# Reading a nanobody interface on a Rhizobiaceae DNA breaking-rejoining protein

The starting design was a 117-residue nanobody, modelled against the strands and loops of a DNA breaking-rejoining protein from Rhizobiaceae.

Target sequence: MVLVGQQATAADKTVVVKFKPGARSTTVKGSLRGYDGVTYVIGANAGQAMSILFSPKNSSCYFNVTAPGAEEALFNGSTTGNEFSANLDASGNYEAQVYLMRNAARRNETCQYSMTVEIGG

Starting nanobody: DVQLVESGGGVVQPGGSLRLSCVASGYSLRFLNIGWYRQAPGKEREKVAHISSVGFAYYADSAKGRFTISRDESKNTVYLQMNSLRPEDTAAYYCRAYLWSLGEAYWGQGTLVTVSS

Computed backbone of the complex, before any changes:
């Protein structure tokens, strides 16, 4: 048996994370399926601390964080887990990207999740 | 898999301009952080610029003010506009894609840029 190599183009969505005036924390909820992904854009400054608590309902659903100016993630949830915490070295637009691992994506699984982002400092 | 095809290289005089193109296939640009790298003979490959999957552009110091990275999502293509070219810009230029959903990197085969009088 030979698998056909053509896959449908995955859909993606970008969300700018916003905090209420004076708030240091916000929670976003989302859902994705298959090879889809969601990118959360989080503005932050060097010297601040950032934490992200990710609560997926699918154990094969992960998130990564990429710093401004980097091509590759500074945090890979598939190897590290569901909590990111760091003192930030760069100012700009951080990208938190939610996805299903390859096997779960291939099975067209769904990931419902919440993500709490906190910035202090 | 992501495939990358570069084009637009060539020979120009100092002060000239070239526009490099990197056509990606397999995944939409929204899943790819795409950068341009270059390697001159006898030197290590170095980053020139990259554009994130959501469109933020970043430049090496050597490129700032002279090069502009951009993209056209409808053509799944990333461009490097190179102005005010100098002999030291002579190198093979490579497109690199990082597929953030899989954590995998892919390289094109390169396009040669020669700046000489």
């Amino acid at each position: 048996m030979v698998l056909v190599g053509q896959q449908a183009t995955a859909a993606d969505k970008t969300v700018v994370v916003k905090f209420k005036p004076g708030a240091r924390s916000t929670t976003v909820k989302g859902s994705l399926r298959g090879y889809d992904g969601v990118t959360y854009v989080i503005g932050a400054n060097a010297g601040q601390a950032m934490s992200i608590l990710f609560s997926p309902k699918n154990s094969s659903c992960y998130f990564n964080v990429t710093a401004p100016g980097a091509e590759e993630a500074l945090f890979n949830g598939s190897t590290t887990g569901n909590e990111f915490s760091a003192n930030l070295d760069a100012s700009g637009n951080y990208e938190a990207q939610v996805y299903l691992m390859r096997n779960a994506a291939r099975r067209n699984e769904t990931c419902q999740y919440s993500m709490t982002v906190e910035i202090g400092g | 898999d992501v495939q990358l095809v570069e084009s637009g290289g060539g020979v120009v005089q100092p002060g000239g301009s070239l526009r490099l193109s990197c056509v990606a296939s397999g995944y939409s640009l929204r899943f790819l952080n795409i950068g341009w790298y270059r390697q001159a003979p006898g030197k290590e490959r170095e980053k020139v610029a990259h554009i994130s999957s959501v469109g933020f552009a970043y430049y090496a110091d050597s490129a700032k003010g002279r090069f502009t990275i951009s993209r056209d999502e409808s053509k799944n293509t990333v461009y490097l506009q190179m102005n005010s070219l100098r002999p030291e810009d002579t190198a093979a230029y490579y497109c690199r894609a990082y597929l953030w959903s899989l954590g995998e990197a892919y390289w094109g085969q390169g396009t040669l840029v020669t700046v000489s009088s």

All structures and binding outcomes here were computed, and none was checked by experiment. Numbering is sequential along each chain and follows no antibody scheme.

The nanobody surrounded the target's acidic loop residue E71 with N33, Y37, K47, H50, R96 and Y98. Its second binding loop, CDR2, lay across the target's strands. CDR1 reached target D12 and D36, while CDR3 extended to target Y99 and R102.

Each design was made from, and compared with, the best design so far. Replacements were kept only where stated.

## G to R at position 35, L to N at position 102

Predicted affinity for this variant went down sharply. In CDR1, R35 formed a salt bridge with target E71, but the binder's K47 lost its own, suggesting competition for one carboxylate. In CDR3, N102 gave up leucine's contact with target R102.

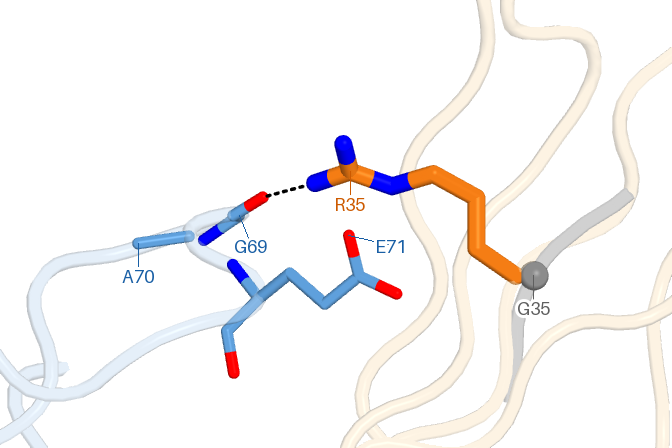
G to R at position 35, with the old residue gray, the new one orange and target G69, A70 and E71 blue. Throughout, dashed lines are the polar contacts of just the one model drawn; a bond that most other predictions lack is treated as absent in the text.

## H to D at position 50, F to M at position 56

Modelled affinity after these CDR2 replacements was greatly reduced, and the nanobody could not be placed reliably. H50 had rested against target G69, A70 and E71, and F56 against target V41 and N93. Aspartate may have repelled the acidic loop, though neither replacement was tested alone.

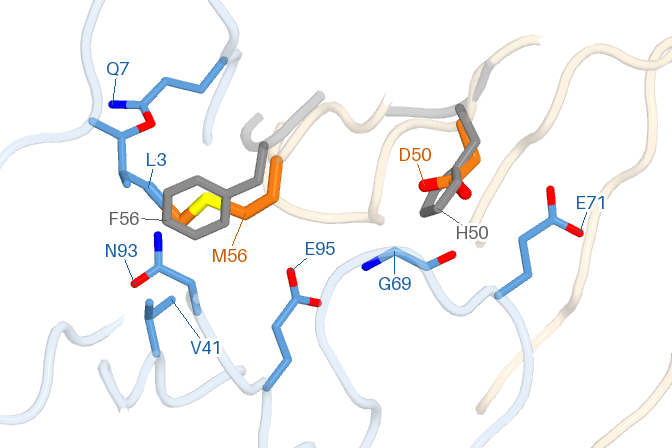
H to D at position 50 and F to M at position 56, with target V41, G69, E71 and N93.

## Y to N at position 98

Predicted binding after this replacement deteriorated severely. In CDR3, Y98 had lain against target E71 and E72. With asparagine, no dependable arrangement emerged, leaving no new contacts to interpret.

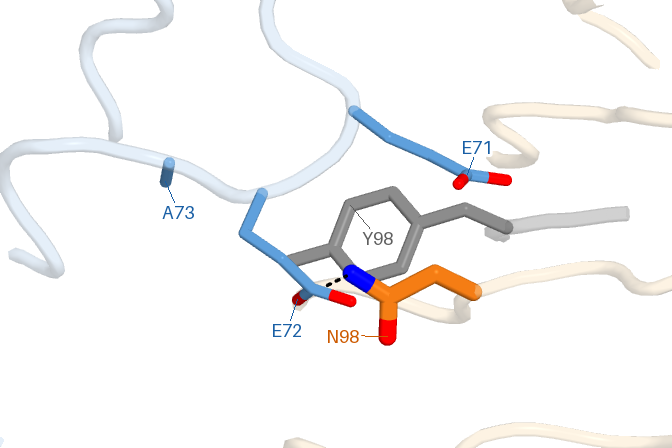
Y to N at position 98, with target E71, E72 and A73.

## R to Y at position 30, S to R at position 101

Predicted affinity for this variant went up. In CDR1, Y30 touched target D12, as arginine had. In CDR3, serine had met only target Y99, whereas the longer R101 also hydrogen-bonded to the backbone of target Y35 and L100. Both replacements were carried forward.

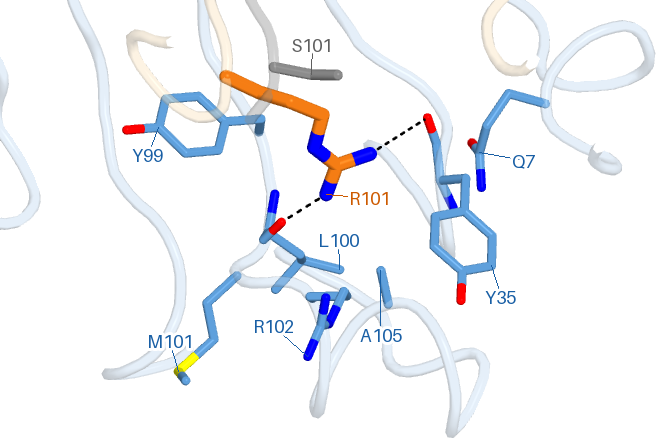
S to R at position 101, with target Y35, Y99 and L100.

## F to S at position 31

Computed affinity after this CDR1 replacement was improved. F31 had leaned on target A10 and D36, while serine only grazed target D12, and binder R101 lost its bond to target L100. These contacts did not explain the gain. S31 joined the best design so far.

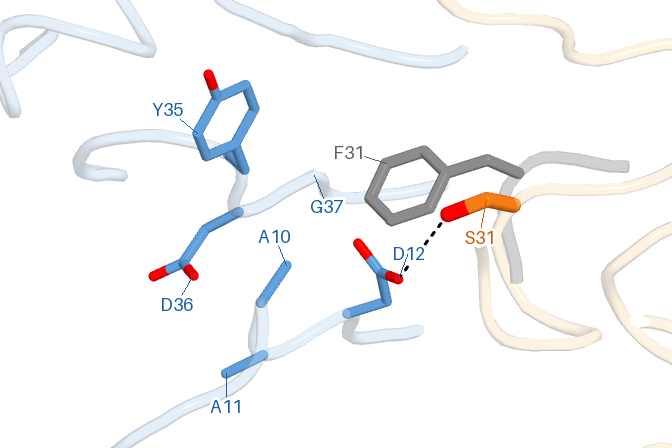
F to S at position 31, with target A10, D12 and D36.

## F to D at position 56, W to L at position 100

Modelled binding deteriorated markedly with this pair. Binder D56 lost target V41 and scarcely reached N93, while binder L100 kept target Q97 but lost Y99. The nanobody also shifted, perhaps because the smaller side chains supported it less well on the strands.

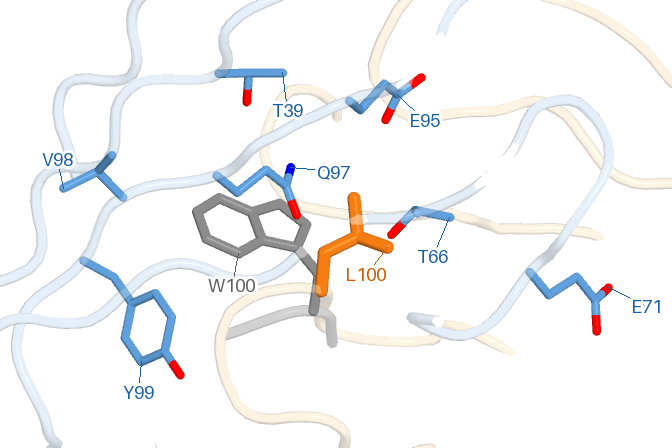
W to L at position 100, with target Q97 and Y99.

## R to Y at position 101, L to D at position 102

Predicted affinity for this variant fell steeply. By now, binder R101 had a salt bridge to target D12 besides its bond to the Y35 backbone. Tyrosine kept only the contact with target Y99. The new aspartate, like leucine, hardly met target R102 despite its complementary charge.

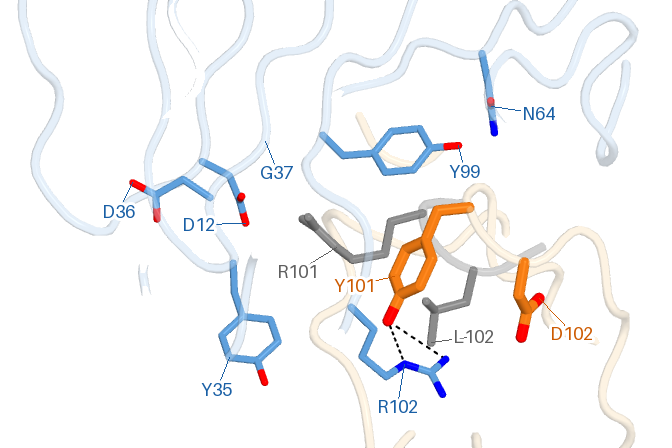
R to Y at position 101 and L to D at position 102, with target D12, Y35, Y99 and R102.

## G to L at position 35, S to T at position 52

Expected affinity after these replacements was reduced. Binder T52 kept serine's hydrogen bond to target E95 and added packing. Binder L35 pressed against target E71, but Y37 lost its packing there and K47 its salt bridge. Leucine may have crowded these framework neighbours.

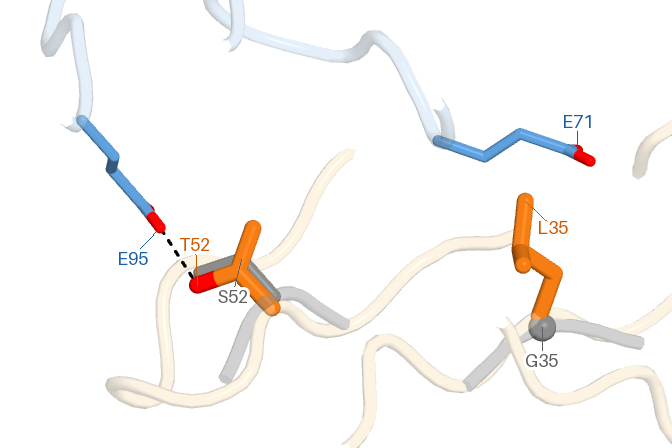
S to T at position 52 and G to L at position 35, with target E71 and E95.

## Y to F at position 58

Predicted binding deteriorated greatly after this conservative CDR2 replacement. Both rings sat against target P68 and G69, so the contacts did not reveal why removing the hydroxyl mattered.

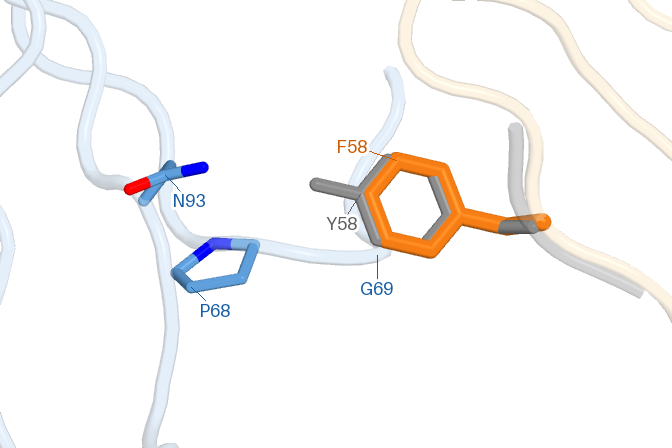
Y to F at position 58, with target P68, G69 and N93.

## N to P at position 33, G to D at position 35

Predicted affinity for this CDR1 variant dropped sharply. Proline, which cannot donate a hydrogen bond, lost asparagine's link to the backbone of target E71. Aspartate placed a negative charge beside that same glutamate, probably adding repulsion.

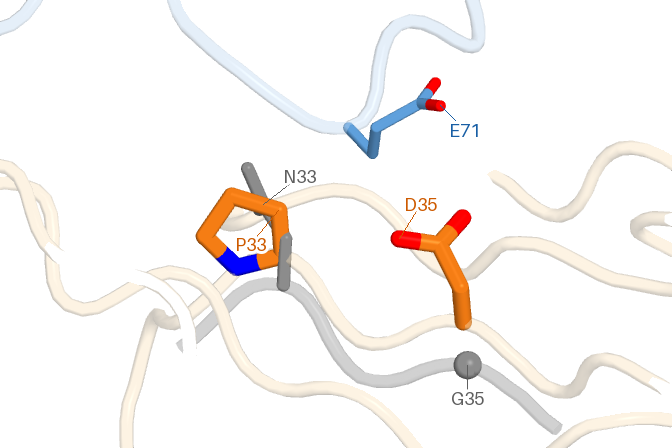
G to D at position 35 and N to P at position 33, with target E71.

## Y to N at position 98, L to S at position 102

Modelled affinity after these CDR3 replacements was improved, and both were kept. Binder N98 still lay against target E71 and E72. Serine lost leucine's marginal touch on target R102, while binder R101 gained a backbone hydrogen bond to target N64. N98 had fared badly in the starting design, so its effect apparently depended on the surrounding sequence.

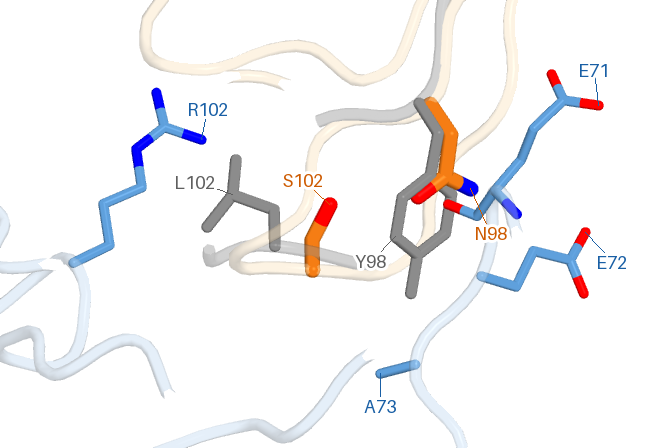
Y to N at position 98 and L to S at position 102, with target E71, E72 and R102.

## R to Q at position 101

Computed binding deteriorated substantially with glutamine. It preserved contacts with target N64 and Y99 but lost the D12 salt bridge and the Y35 backbone bond, suggesting that polarity alone could not substitute for arginine's charge and reach.

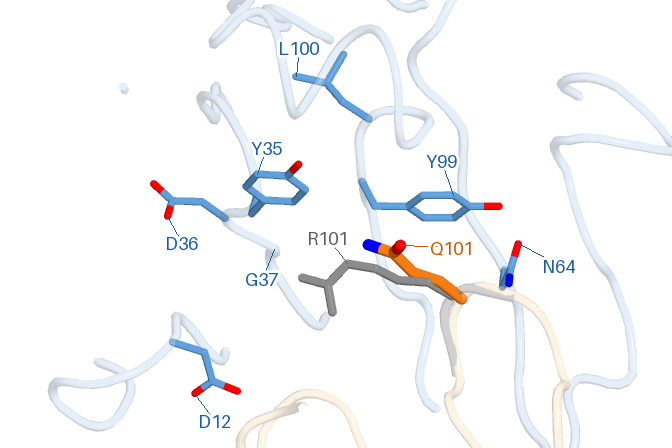
R to Q at position 101, with target D12, Y35, N64 and Y99.

## S to L at position 102

Predicted affinity for this reversion went down. Neither residue touched the target consistently, but binder R101 lost its backbone bond to target N64. Serine therefore seemed to help indirectly, perhaps through the shape of CDR3.

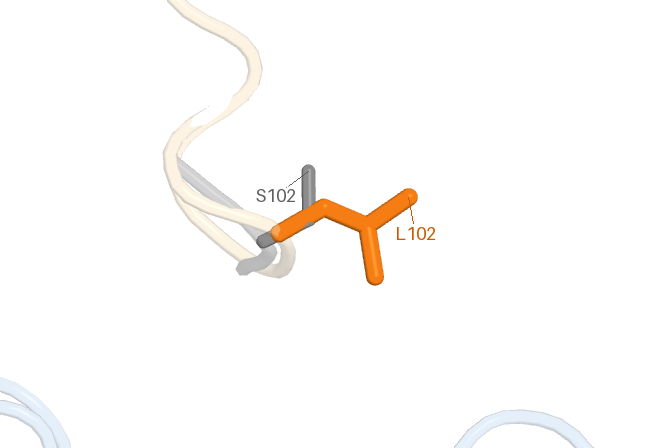
S to L at position 102, with no target residue close enough to draw.

## Y to I at position 30, R to N at position 101

Expected affinity after this pair was much reduced, and the nanobody's placement became uncertain. Both original residues had contacted target D12. Losing arginine was a plausible cause, although isoleucine's share could not be separated.

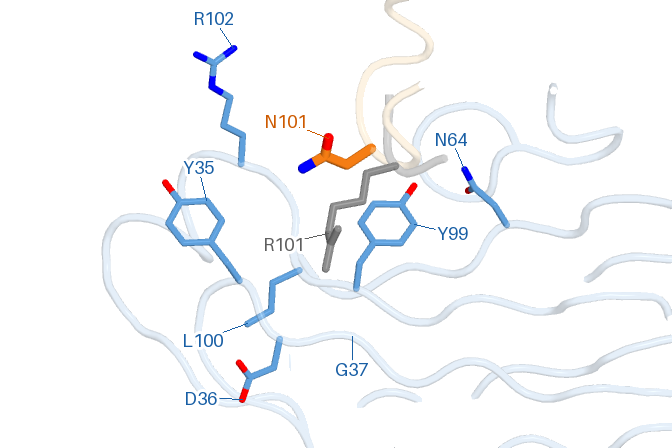
R to N at position 101, with target Y35, N64 and Y99.

## Y to L at position 27, Y to S at position 58

Modelled binding deteriorated without these two tyrosines. In CDR1, L27 lost the contact with target Q7. In CDR2, S58 merely brushed target G69, where the ring had covered both P68 and G69. Binder N33 also let go of target E71.

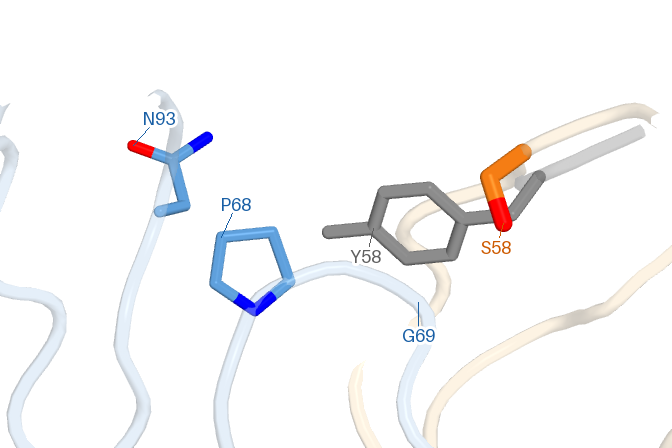
Y to S at position 58, with target P68, G69 and N93.

## R to S at position 101

Predicted affinity for this reversion fell sharply. Serine still touched target Y99 but lost the links to D12, Y35 and N64. Because binder Y30 stayed in place, this design isolated arginine's value from that of its original partner.

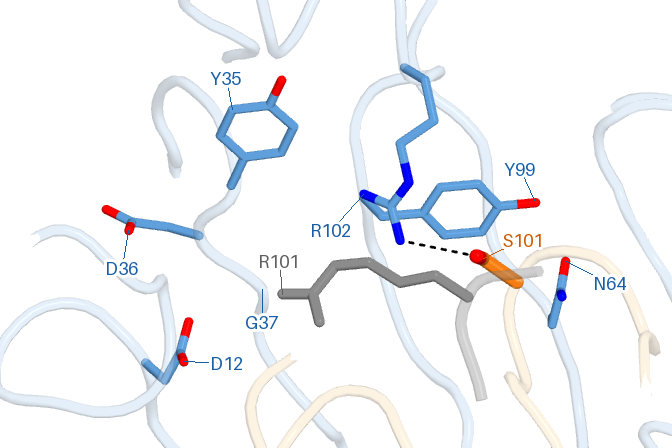
R to S at position 101, with target D12, Y35, N64 and Y99.

## F to L at position 56, R to D at position 96

Computed affinity after these replacements was greatly reduced. Binder L56 kept target N93 but lost V41. In CDR3, D96 exchanged salt bridges with target E71 and E72 for a probably repulsive charge near E71.

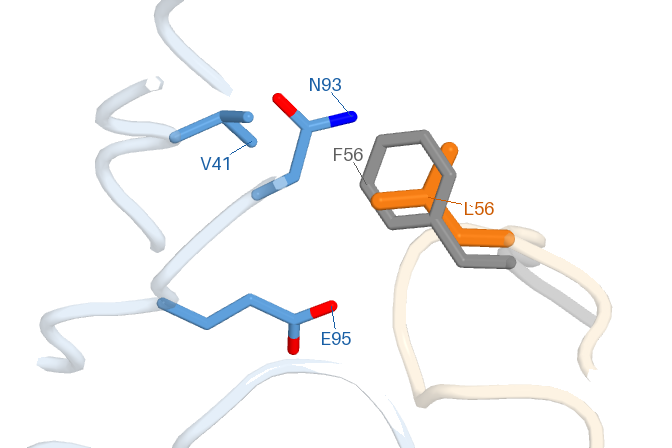
F to L at position 56, with target V41, N93 and E95.

## The best design and what the target wanted

The best design overall carried Y30, S31, N98, R101 and S102, and was predicted to bind far better than the start, with a confidently modelled interface.

Final nanobody: DVQLVESGGGVVQPGGSLRLSCVASGYSLYSLNIGWYRQAPGKEREKVAHISSVGFAYYADSAKGRFTISRDESKNTVYLQMNSLRPEDTAAYYCRANLWRSGEAYWGQGTLVTVSS

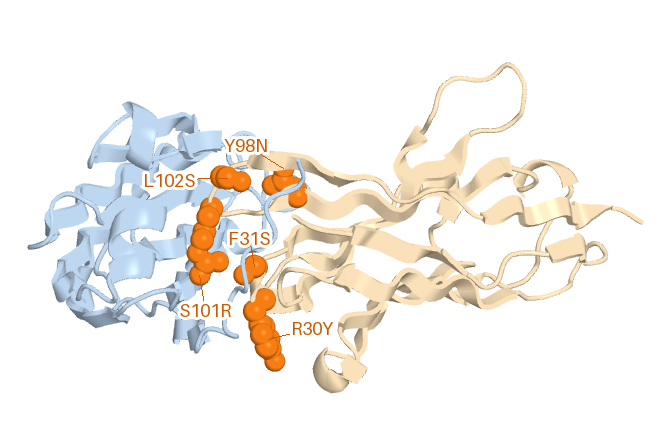
The final complex, with the target pale blue, the binder pale orange and side chains differing from the start as orange spheres.

Around the target's E71 loop, the predictions favored positive charges at binder K47 and R96 and hydrogen bonding from N33, Y37 and H50. On the strands, they favored keeping binder S52 and S53 as small polar partners for target E95 and Q97, with binder V54, F56 and W100 supplying packing. Several of these positions were never varied, and the others only in pairs.

Single replacements gave firmer evidence. The predictions preferred arginine at binder position 101, reaching target D12 and Y35, tyrosine at 58 over target P68 and G69, and serine over the original hydrophobic residues at 31 and 102. They disfavored designs that put acidic residues near target E71, enlarged binder G35, removed the rings at binder positions 56 or 100, or gave up R101.